# Substitutions in an antibody Fv against a Salibacterium halotolerans transposase/invertase

The target was a TIGR01784-family transposase/invertase from Salibacterium halotolerans, or possibly one domain of it.

Target sequence: MMRKPEGDKVVEIMVSYEKEGLDKGLEQGLEQGKKQGKEINKIETASAMLKKDMDVPLIAEITGLPFKDIIRLKEK

Starting Fv, numbered sequentially along each chain: VH: QVQLQESGGGLVQPRGSLKLSCAASGFTFSKFYMNWVRQAPGKGLEWVARIRNKKNGYATYYADSVRDRFTISRDDSQSMLYLQMNNLKTEDTGIYYCVRTLENNPGDYWGQGTTLTVSS VL: DIQLTQSPSSLAVSAGEKVTMNCKSSQNLDDEDDPGSGLAWYRQKPGQSPKLLIYWNKYRLSGVPDRFTGSGSGTDFTLTISSVQAEDLAVYYCKQDGDTWTFGGGTKLEIK

The two are predicted to dock like this:
């Protein structure tokens, strides 16, 4: 680490960039976690509806998942 | 329970005009694309028109046989689908079905139809 | 525009017999993004509106009996009824999917 006034300014700038990067990373991670949680809930709901032999069109309407994704769940 | 109820059919002279309606209930109408399909007496099915939902800009599509004569429209607040038919021809005679689809997914639901007769 | 040609136009069989009917498209209906071809089968019983039986050429809706089987790919598609019952008296239509639809001319099935 630099000990001169010029080095102190560089360290201060780098700490500021690390703080901004961390804050943005945390915010993005929280937003992605909310989106993934909503998608997992839809998939779990669709899987339960498939086990009850419910129609794919009805599952799509209720869950908002496309037919393609529901068919992929059914075939797994 | 999903219901689609067509109305407004009747007897009309050639070059006349008529507006069909379809009342929807039992589902979130604004999510669905809506279609008209017709069937001439003793004949097969012919797709007529489609209107997309609000999310997809209410885009409209028409069969060549009706383009510039028919206008499909919808009122999401009233859960109503319409078909304005102008310059009617004898070949427009048939049963007109209201059909919903969940966007471009393959499943659908059909109404019971309303009859249009174009005759002098 | 895509054209669909169904054959035969009509047929009559006894209850319990196997029935096969065909739908031929003027264009390839396969789409690698979809689980099956963009073709559907409908049944229209006398005096009723059409009802969807098979979508993406091979997927039955819930409640459709497993005696109904769709098969084929590309331009050639087949609906098979493995053991026809009296209630299967109807006209059967194929349909091409998308923002515009094309229907085949229909196959009328009668039960002797």
């Amino acid at each position: 680490m630099m000990r001169k006034p010029e080095g102190d300014k560089v360290v201060e700038i780098m700490v500021s960039y690390e703080k901004e990067g961390l804050d943005k990373g945390l915010e993005q991670g929280l937003e992605q976690g909310k989106k993934q949680g909503k998608e997992i809930n839809k998939i779990e709901t669709a899987s339960a509806m498939l086990k009850k032999d419910m129609d794919v069109p009805l599952i799509a309407e209720i869950t908002g998942l496309p037919f393609k994704d529901i068919i992929r769940l059914k075939e797994k | 329970q999903v219901q689609l109820q067509e109305s407004g059919g009747g007897l009309v002279q050639p070059r006349g005009s008529l507006k069909l309606s379809c009342a929807a209930s039992g589902f979130t109408f604004s999510k669905f694309y809506m279609n008209w399909v017709r069937q001439a007496p003793g004949k097969g099915l012919e797709w007529v028109a489609r209107i997309r939902n609000k999310k997809n800009g209410y885009a409209t599509y028409y069969a060549d046989s009706v383009r510039d004569r028919f206008t499909i429209s919808r009122d999401d607040s009233q859960s109503m689908l319409y078909l304005q038919m102008n310059n009617l021809k004898t070949e427009d005679t048939g049963i007109y079905y209201c059909v919903r689809t969940l966007e471009n997914n393959p499943g659908d639901y059909w109404g019971q139809g309303t009859t249009l007769t174009v005759s002098s | 525009d895509i054209q669909l040609t169904q054959s035969p136009s009509s047929l009559a069989v006894s209850a319990g017999e196997k029935v096969t009917m065909n739908c031929k498209s003027s264009q390839n209906l396969d789409d690698e993004d979809d689980p099956g071809s963009g073709l559907a089968w409908y049944r229209q019983k006398p005096g009723q509106s059409p009802k969807l039986l098979i979508y993406w050429n091979k997927y039955r809706l819930s409640g459709v009996p497993d005696r109904f089987t769709g098969s084929g790919s590309g331009t050639d598609f087949t609906l098979t009824i493995s053991s026809v019952q009296a209630e299967d008296l109807a006209v059967y239509y194929c349909k091409q999917d998308g923002d515009t639809w094309t229907f085949g001319g229909g196959t009328k099935l009668e039960i002797k």

Nothing was measured in an assay; all structures and effects on binding were predicted by a model.

1. The first mutant carried light Y55A, at a framework tyrosine that rested against target F67. Predicted binding went down, and the starting design remained the incumbent. The mutant could not be placed reliably on the target, so its contacts were unknown. Alanine probably left a gap where two aromatic rings had met.

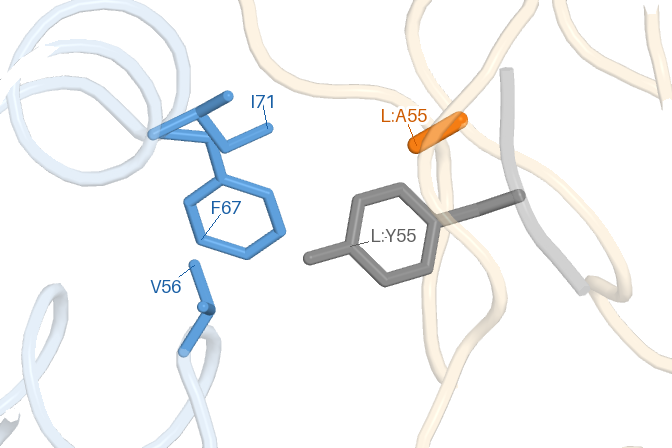
Light Y55A is shown near target V56, F67 and I71, with the old side chain gray, the new one orange and target residues blue. These views use one predicted model apiece and draw its polar contacts as dashes; the text follows the consensus of the predictions, so the two can differ.

2. Heavy P106V was paired with light D34Y. The proline had touched target F67, and the aspartate had formed a salt bridge with target K68. The modelled grip on the target loosened. No dependable structure emerged, but removing the proline may have reshaped CDR-H3, or tyrosine may have been too bulky at light position 34.

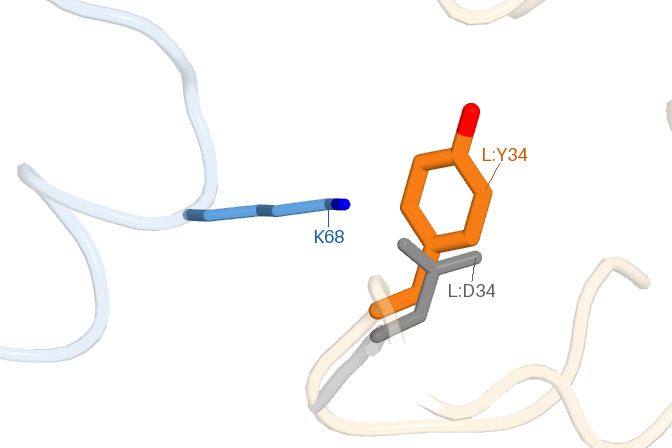
Light D34Y is shown beside target K68, overlaid on the earlier design's pose.

3. Light D33E, D34V and P35D changed consecutive residues of CDR-L1. D33 had grazed target K68 and R72, D34 had paired with target K68, and P35 had leaned on target I71. Owing to these substitutions, the complex was predicted to strengthen, and this mutant became the incumbent. Light E33 formed a salt bridge with target R72, light V34 packed against target K68 and I71, and light D31 gained contact with K68. Glutamate's longer reach plausibly helped, as did valine's fit against isoleucine and the hydrocarbon stem of lysine. Light D35, however, sat near the like charge of target E75, so not every substitution need have contributed.

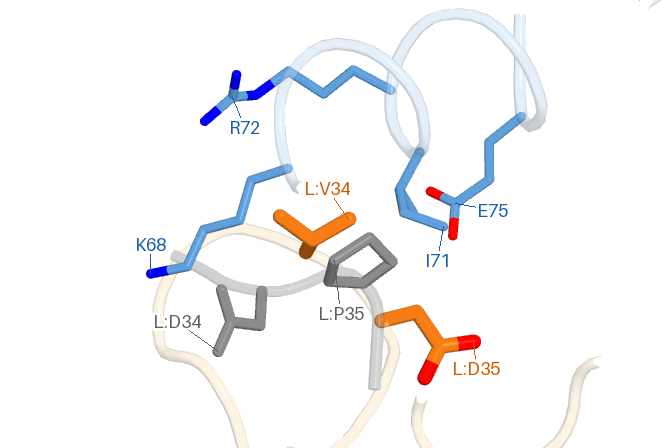
Light D34V and P35D are shown with target K68, I71, R72 and E75, the old binder overlaid on the new pose.

4. Light T100S altered a CDR-L3 residue with no persistent target contact. The computed result for binding was rough parity with the incumbent, which was kept. Serine made no lasting contact either, suggesting that the missing methyl group mattered little.

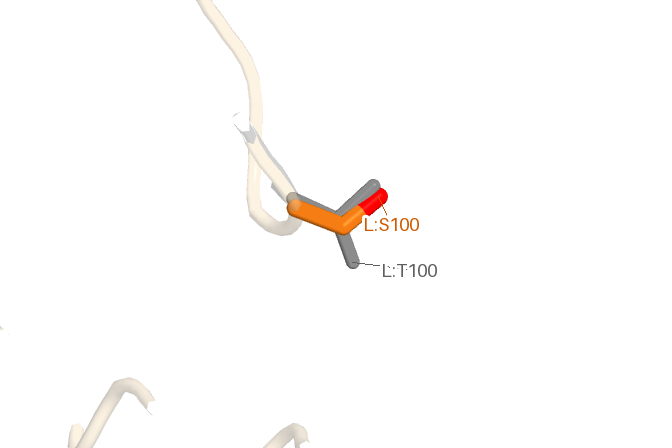
Light T100S is shown with the old binder overlaid on the new pose and no target residue close enough to draw.

5. Heavy R100Y and light Y59A came together. The arginine had formed a salt bridge with target E61, while the tyrosine had lain against target I71 and K74 and hydrogen-bonded to E75. Relative to the incumbent, the pair greatly weakened the predicted association. There was no trustworthy pose to inspect. Losing the charge, the ring with its hydroxyl, or both could have been responsible.

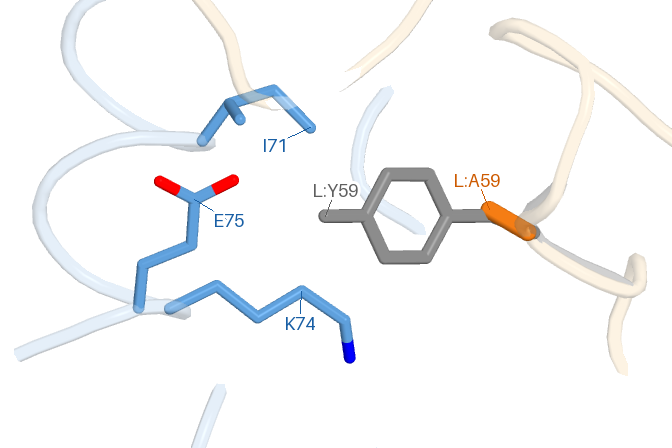
Light Y59A is shown with target I71, K74 and E75, overlaid on the earlier design's pose.

6. This mutant combined light Y55W, L61R and S62A. In the incumbent, Y55 touched target V56, P57 and F67 and hydrogen-bonded to the V56 backbone. L61 rested on target D55, to which S62 made backbone and side-chain hydrogen bonds. Predicted binding fell. The new contacts were uncertain, but two hydrogen-bonding hydroxyls were gone, and any attraction between arginine and target D55 apparently did not compensate.

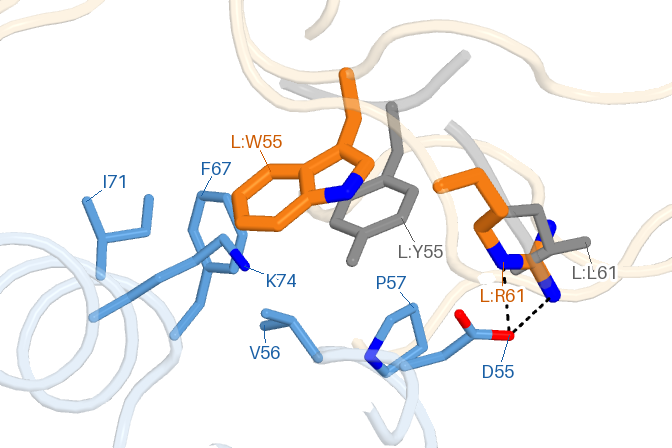
Light Y55W and L61R are shown with target D55, V56, P57, F67, I71 and K74.

7. Light E33Y and L61Y replaced the glutamate paired with target R72 and the leucine against target D55. The mutant's modelled grip loosened sharply, and its placement was unresolved. Tyrosine could not reproduce the salt bridge, and either new ring may have crowded its site.

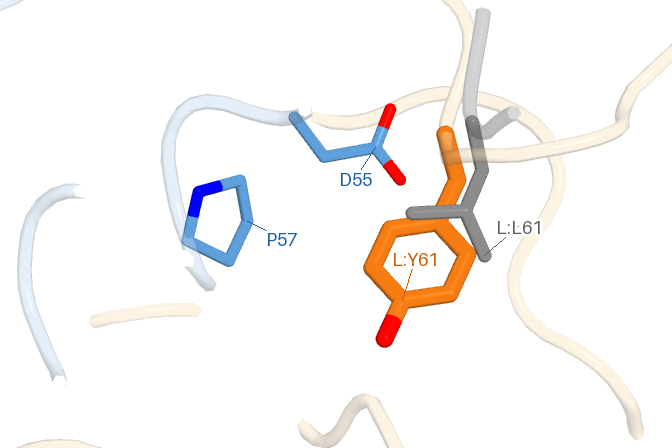
Light L61Y is shown with target D55 and P57, overlaid on the earlier design's pose.

8. Heavy K31R accompanied light V34E and S62N. The lysine had only brushed target E61, the valine had contacted target K68 and I71, and the serine had hydrogen-bonded to target D55. With these substitutions, the complex was predicted to weaken greatly. Without a reliable structure, the cause remained open. A carboxylate may have suited target I71 poorly, or asparagine may have disturbed the short serine's hydrogen-bond geometry.

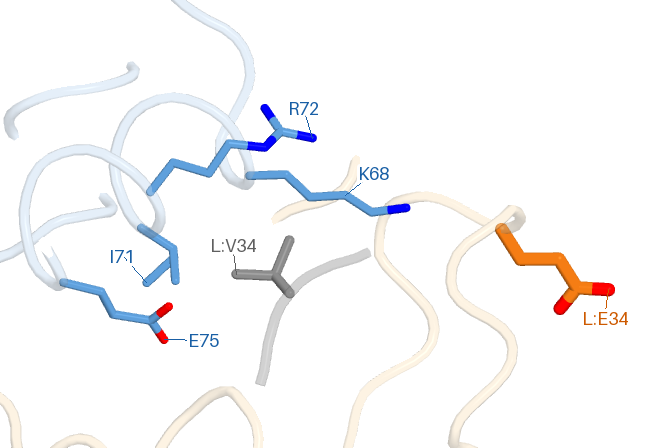
Light V34E is shown with target K68, I71, R72 and E75, overlaid on the earlier design's pose.

9. Light V34I and S62R changed the valine lying against target K68 and I71 and the serine bonded to target D55. The computed result for binding was a loss relative to the incumbent. No contacts could be assigned with confidence. Arginine was the more drastic change and may have been too long despite its complementary charge, though isoleucine's extra bulk could also have mattered.

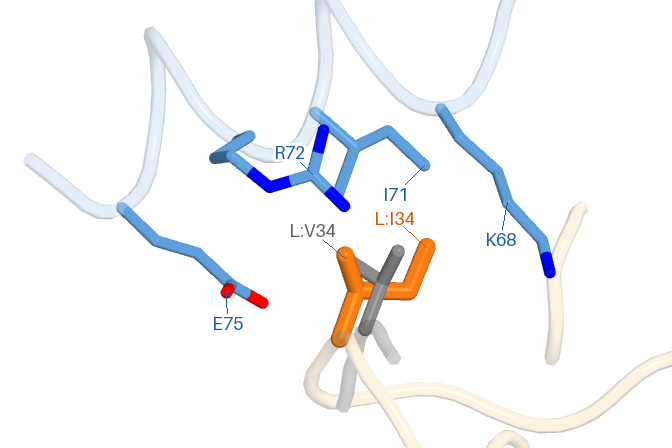
Light V34I is shown with target K68, I71, R72 and E75.

10. Light V34D and D35E replaced the valine on target K68 and I71 and the aspartate near target E75. Compared with the incumbent, they greatly weakened the predicted association, leaving no credible pose. Restoring the original aspartate probably sacrificed nonpolar packing in an already acidic loop, while glutamate kept a negative charge that could repel target E75.

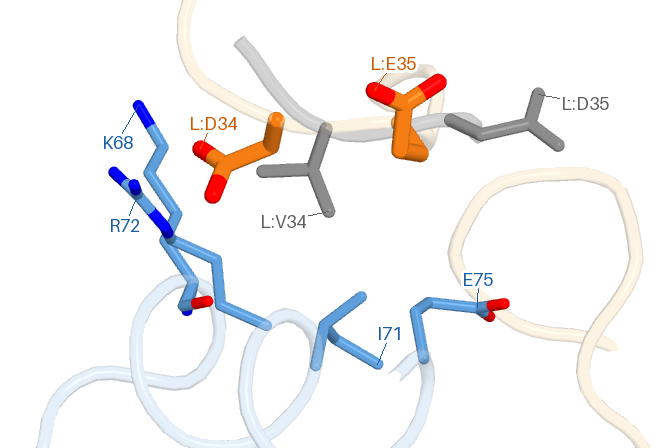
Light V34D and D35E are shown with target K68, I71, R72 and E75.

11. Light D31G, Y55R and R60K were made together. D31 had formed a salt bridge with target K68, Y55 had engaged target V56, P57 and F67, and R60 had scarcely reached target D55. Predicted binding dropped steeply. The bound arrangement was uncertain, but the lost salt bridge and a new charge facing a nonpolar patch seemed likelier causes than the conservative R60K.

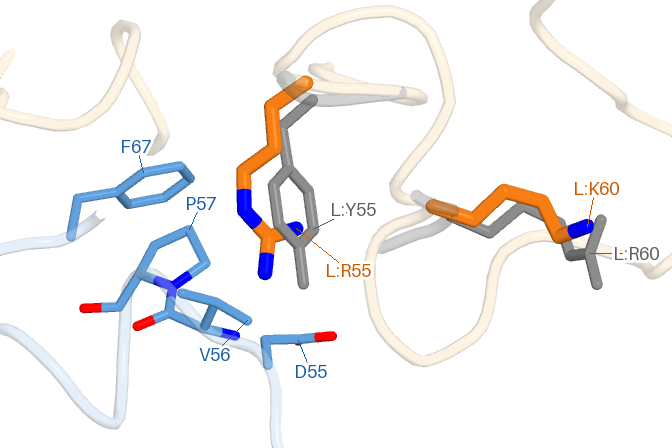
Light Y55R and R60K are shown with target D55, V56, P57 and F67, overlaid on the earlier design's pose.

12. Light V34K and Y59K replaced two residues that shared target I71. The valine had also touched target K68, and the tyrosine target K74 and E75. The modelled grip became much looser. Although no pose was dependable, flexible, charged lysines were probably poor replacements for the nonpolar surfaces around target I71.

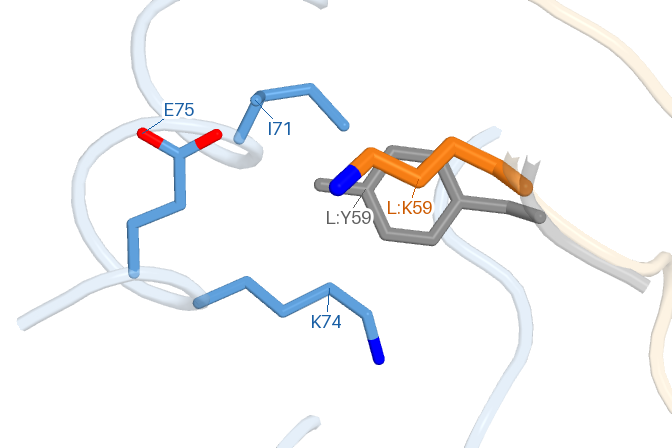
Light Y59K is shown with target I71, K74 and E75, overlaid on the earlier design's pose.

13. Light N57L changed a CDR-L2 residue that had no lasting target contact. Owing to this substitution, the complex was predicted to strengthen, and the mutant became the incumbent. Leucine made no steady contact either, but light E33 gained a salt bridge with target K68. The effect may have been indirect, through the positioning of neighbouring loops.

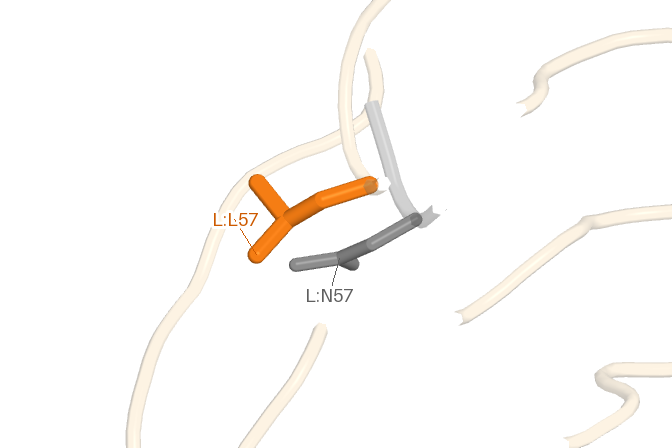
Light N57L is shown with no target residue close enough to draw.

14. Heavy F32Y added a hydroxyl to a ring that lay against target E61. Computed binding was about level with that of the incumbent, which was retained. Tyrosine kept the packing and hydrogen-bonded to E61, but heavy R100 lost its salbridge to that same residue. One polar interaction may simply have replaced another.

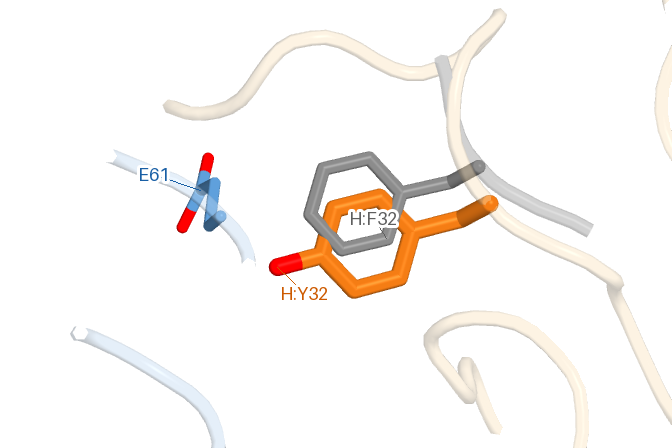
Heavy F32Y is shown beside target E61.

15. Heavy T101V and light T100P altered threonines in CDR-H3 and CDR-L3, neither in steady contact with the target. Relative to the incumbent, they strengthened the predicted association, and both were kept. Neither new residue made a persistent contact. Heavy N105 moved from target F67 to P57, touching it and hydrogen-bonding to its backbone, and light V34 gained contact with target R72. Meanwhile, heavy R100 lost its salt bridge with target E61, and heavy L102 left target A60. Altered loop shape was a plausible cause, but the contacts alone did not explain the net gain, and neither substitution was tested separately.

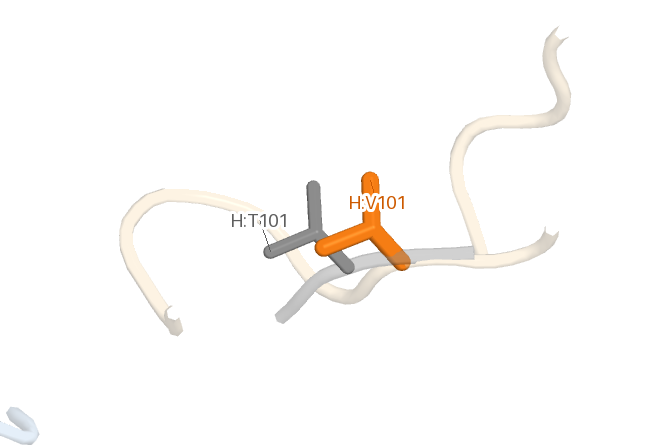
Heavy T101V is shown with no target residue close enough to draw.

The best design carried heavy T101V and light D33E, D34V, P35D, N57L and T100P. It was predicted to bind far better than the starting Fv, and its interface was modelled with moderate confidence.

Final Fv: VH: QVQLQESGGGLVQPRGSLKLSCAASGFTFSKFYMNWVRQAPGKGLEWVARIRNKKNGYATYYADSVRDRFTISRDDSQSMLYLQMNNLKTEDTGIYYCVRVLENNPGDYWGQGTTLTVSS VL: DIQLTQSPSSLAVSAGEKVTMNCKSSQNLDDEEVDGSGLAWYRQKPGQSPKLLIYWLKYRLSGVPDRFTGSGSGTDFTLTISSVQAEDLAVYYCKQDGDPWTFGGGTKLEIK

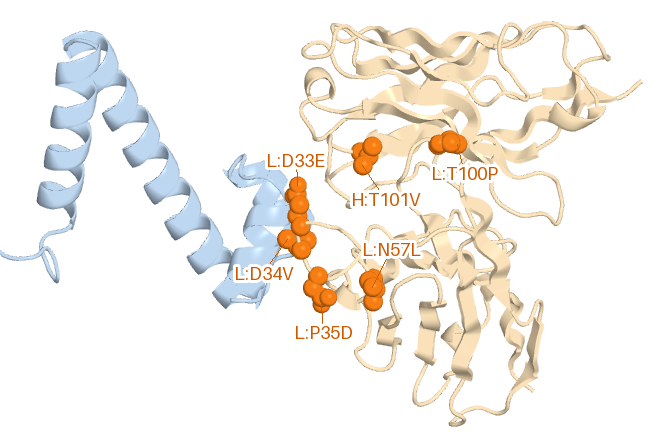
The whole final complex is shown with the target pale blue, the binder pale orange and side chains that differ from the start as orange spheres.

The predictions favored a binder that covered the target's nonpolar helical surface, chiefly with the light chain. Aromatic light Y55, W56 and Y59 together covered target V56, P57, F67 and I71, with a small hydrophobic valine at light position 34 beside I71. Around them, acidic light D31 and E33 met the basic patch of target K68 and R72, light K58 and Y59 engaged target E75, and light L61 and the short, polar S62 held target D55. Heavy F32 and L102 rested on target E61, heavy N105 on target P57, and heavy P106 on target F67. Tyrosine was tolerated at heavy position 32, and the heavy R100 salt bridge appeared dispensable. Nonpolar substitutions in loop positions outside the contact surface were also favored.

The predictions disfavored trimming light Y55 to alanine. They also went against mutants that put a charge back at light position 34, removed the acid at light 31 or 33, or replaced light Y59, L61 or S62. Those substitutions were only tried in combinations, so each is a weaker guide to what to avoid.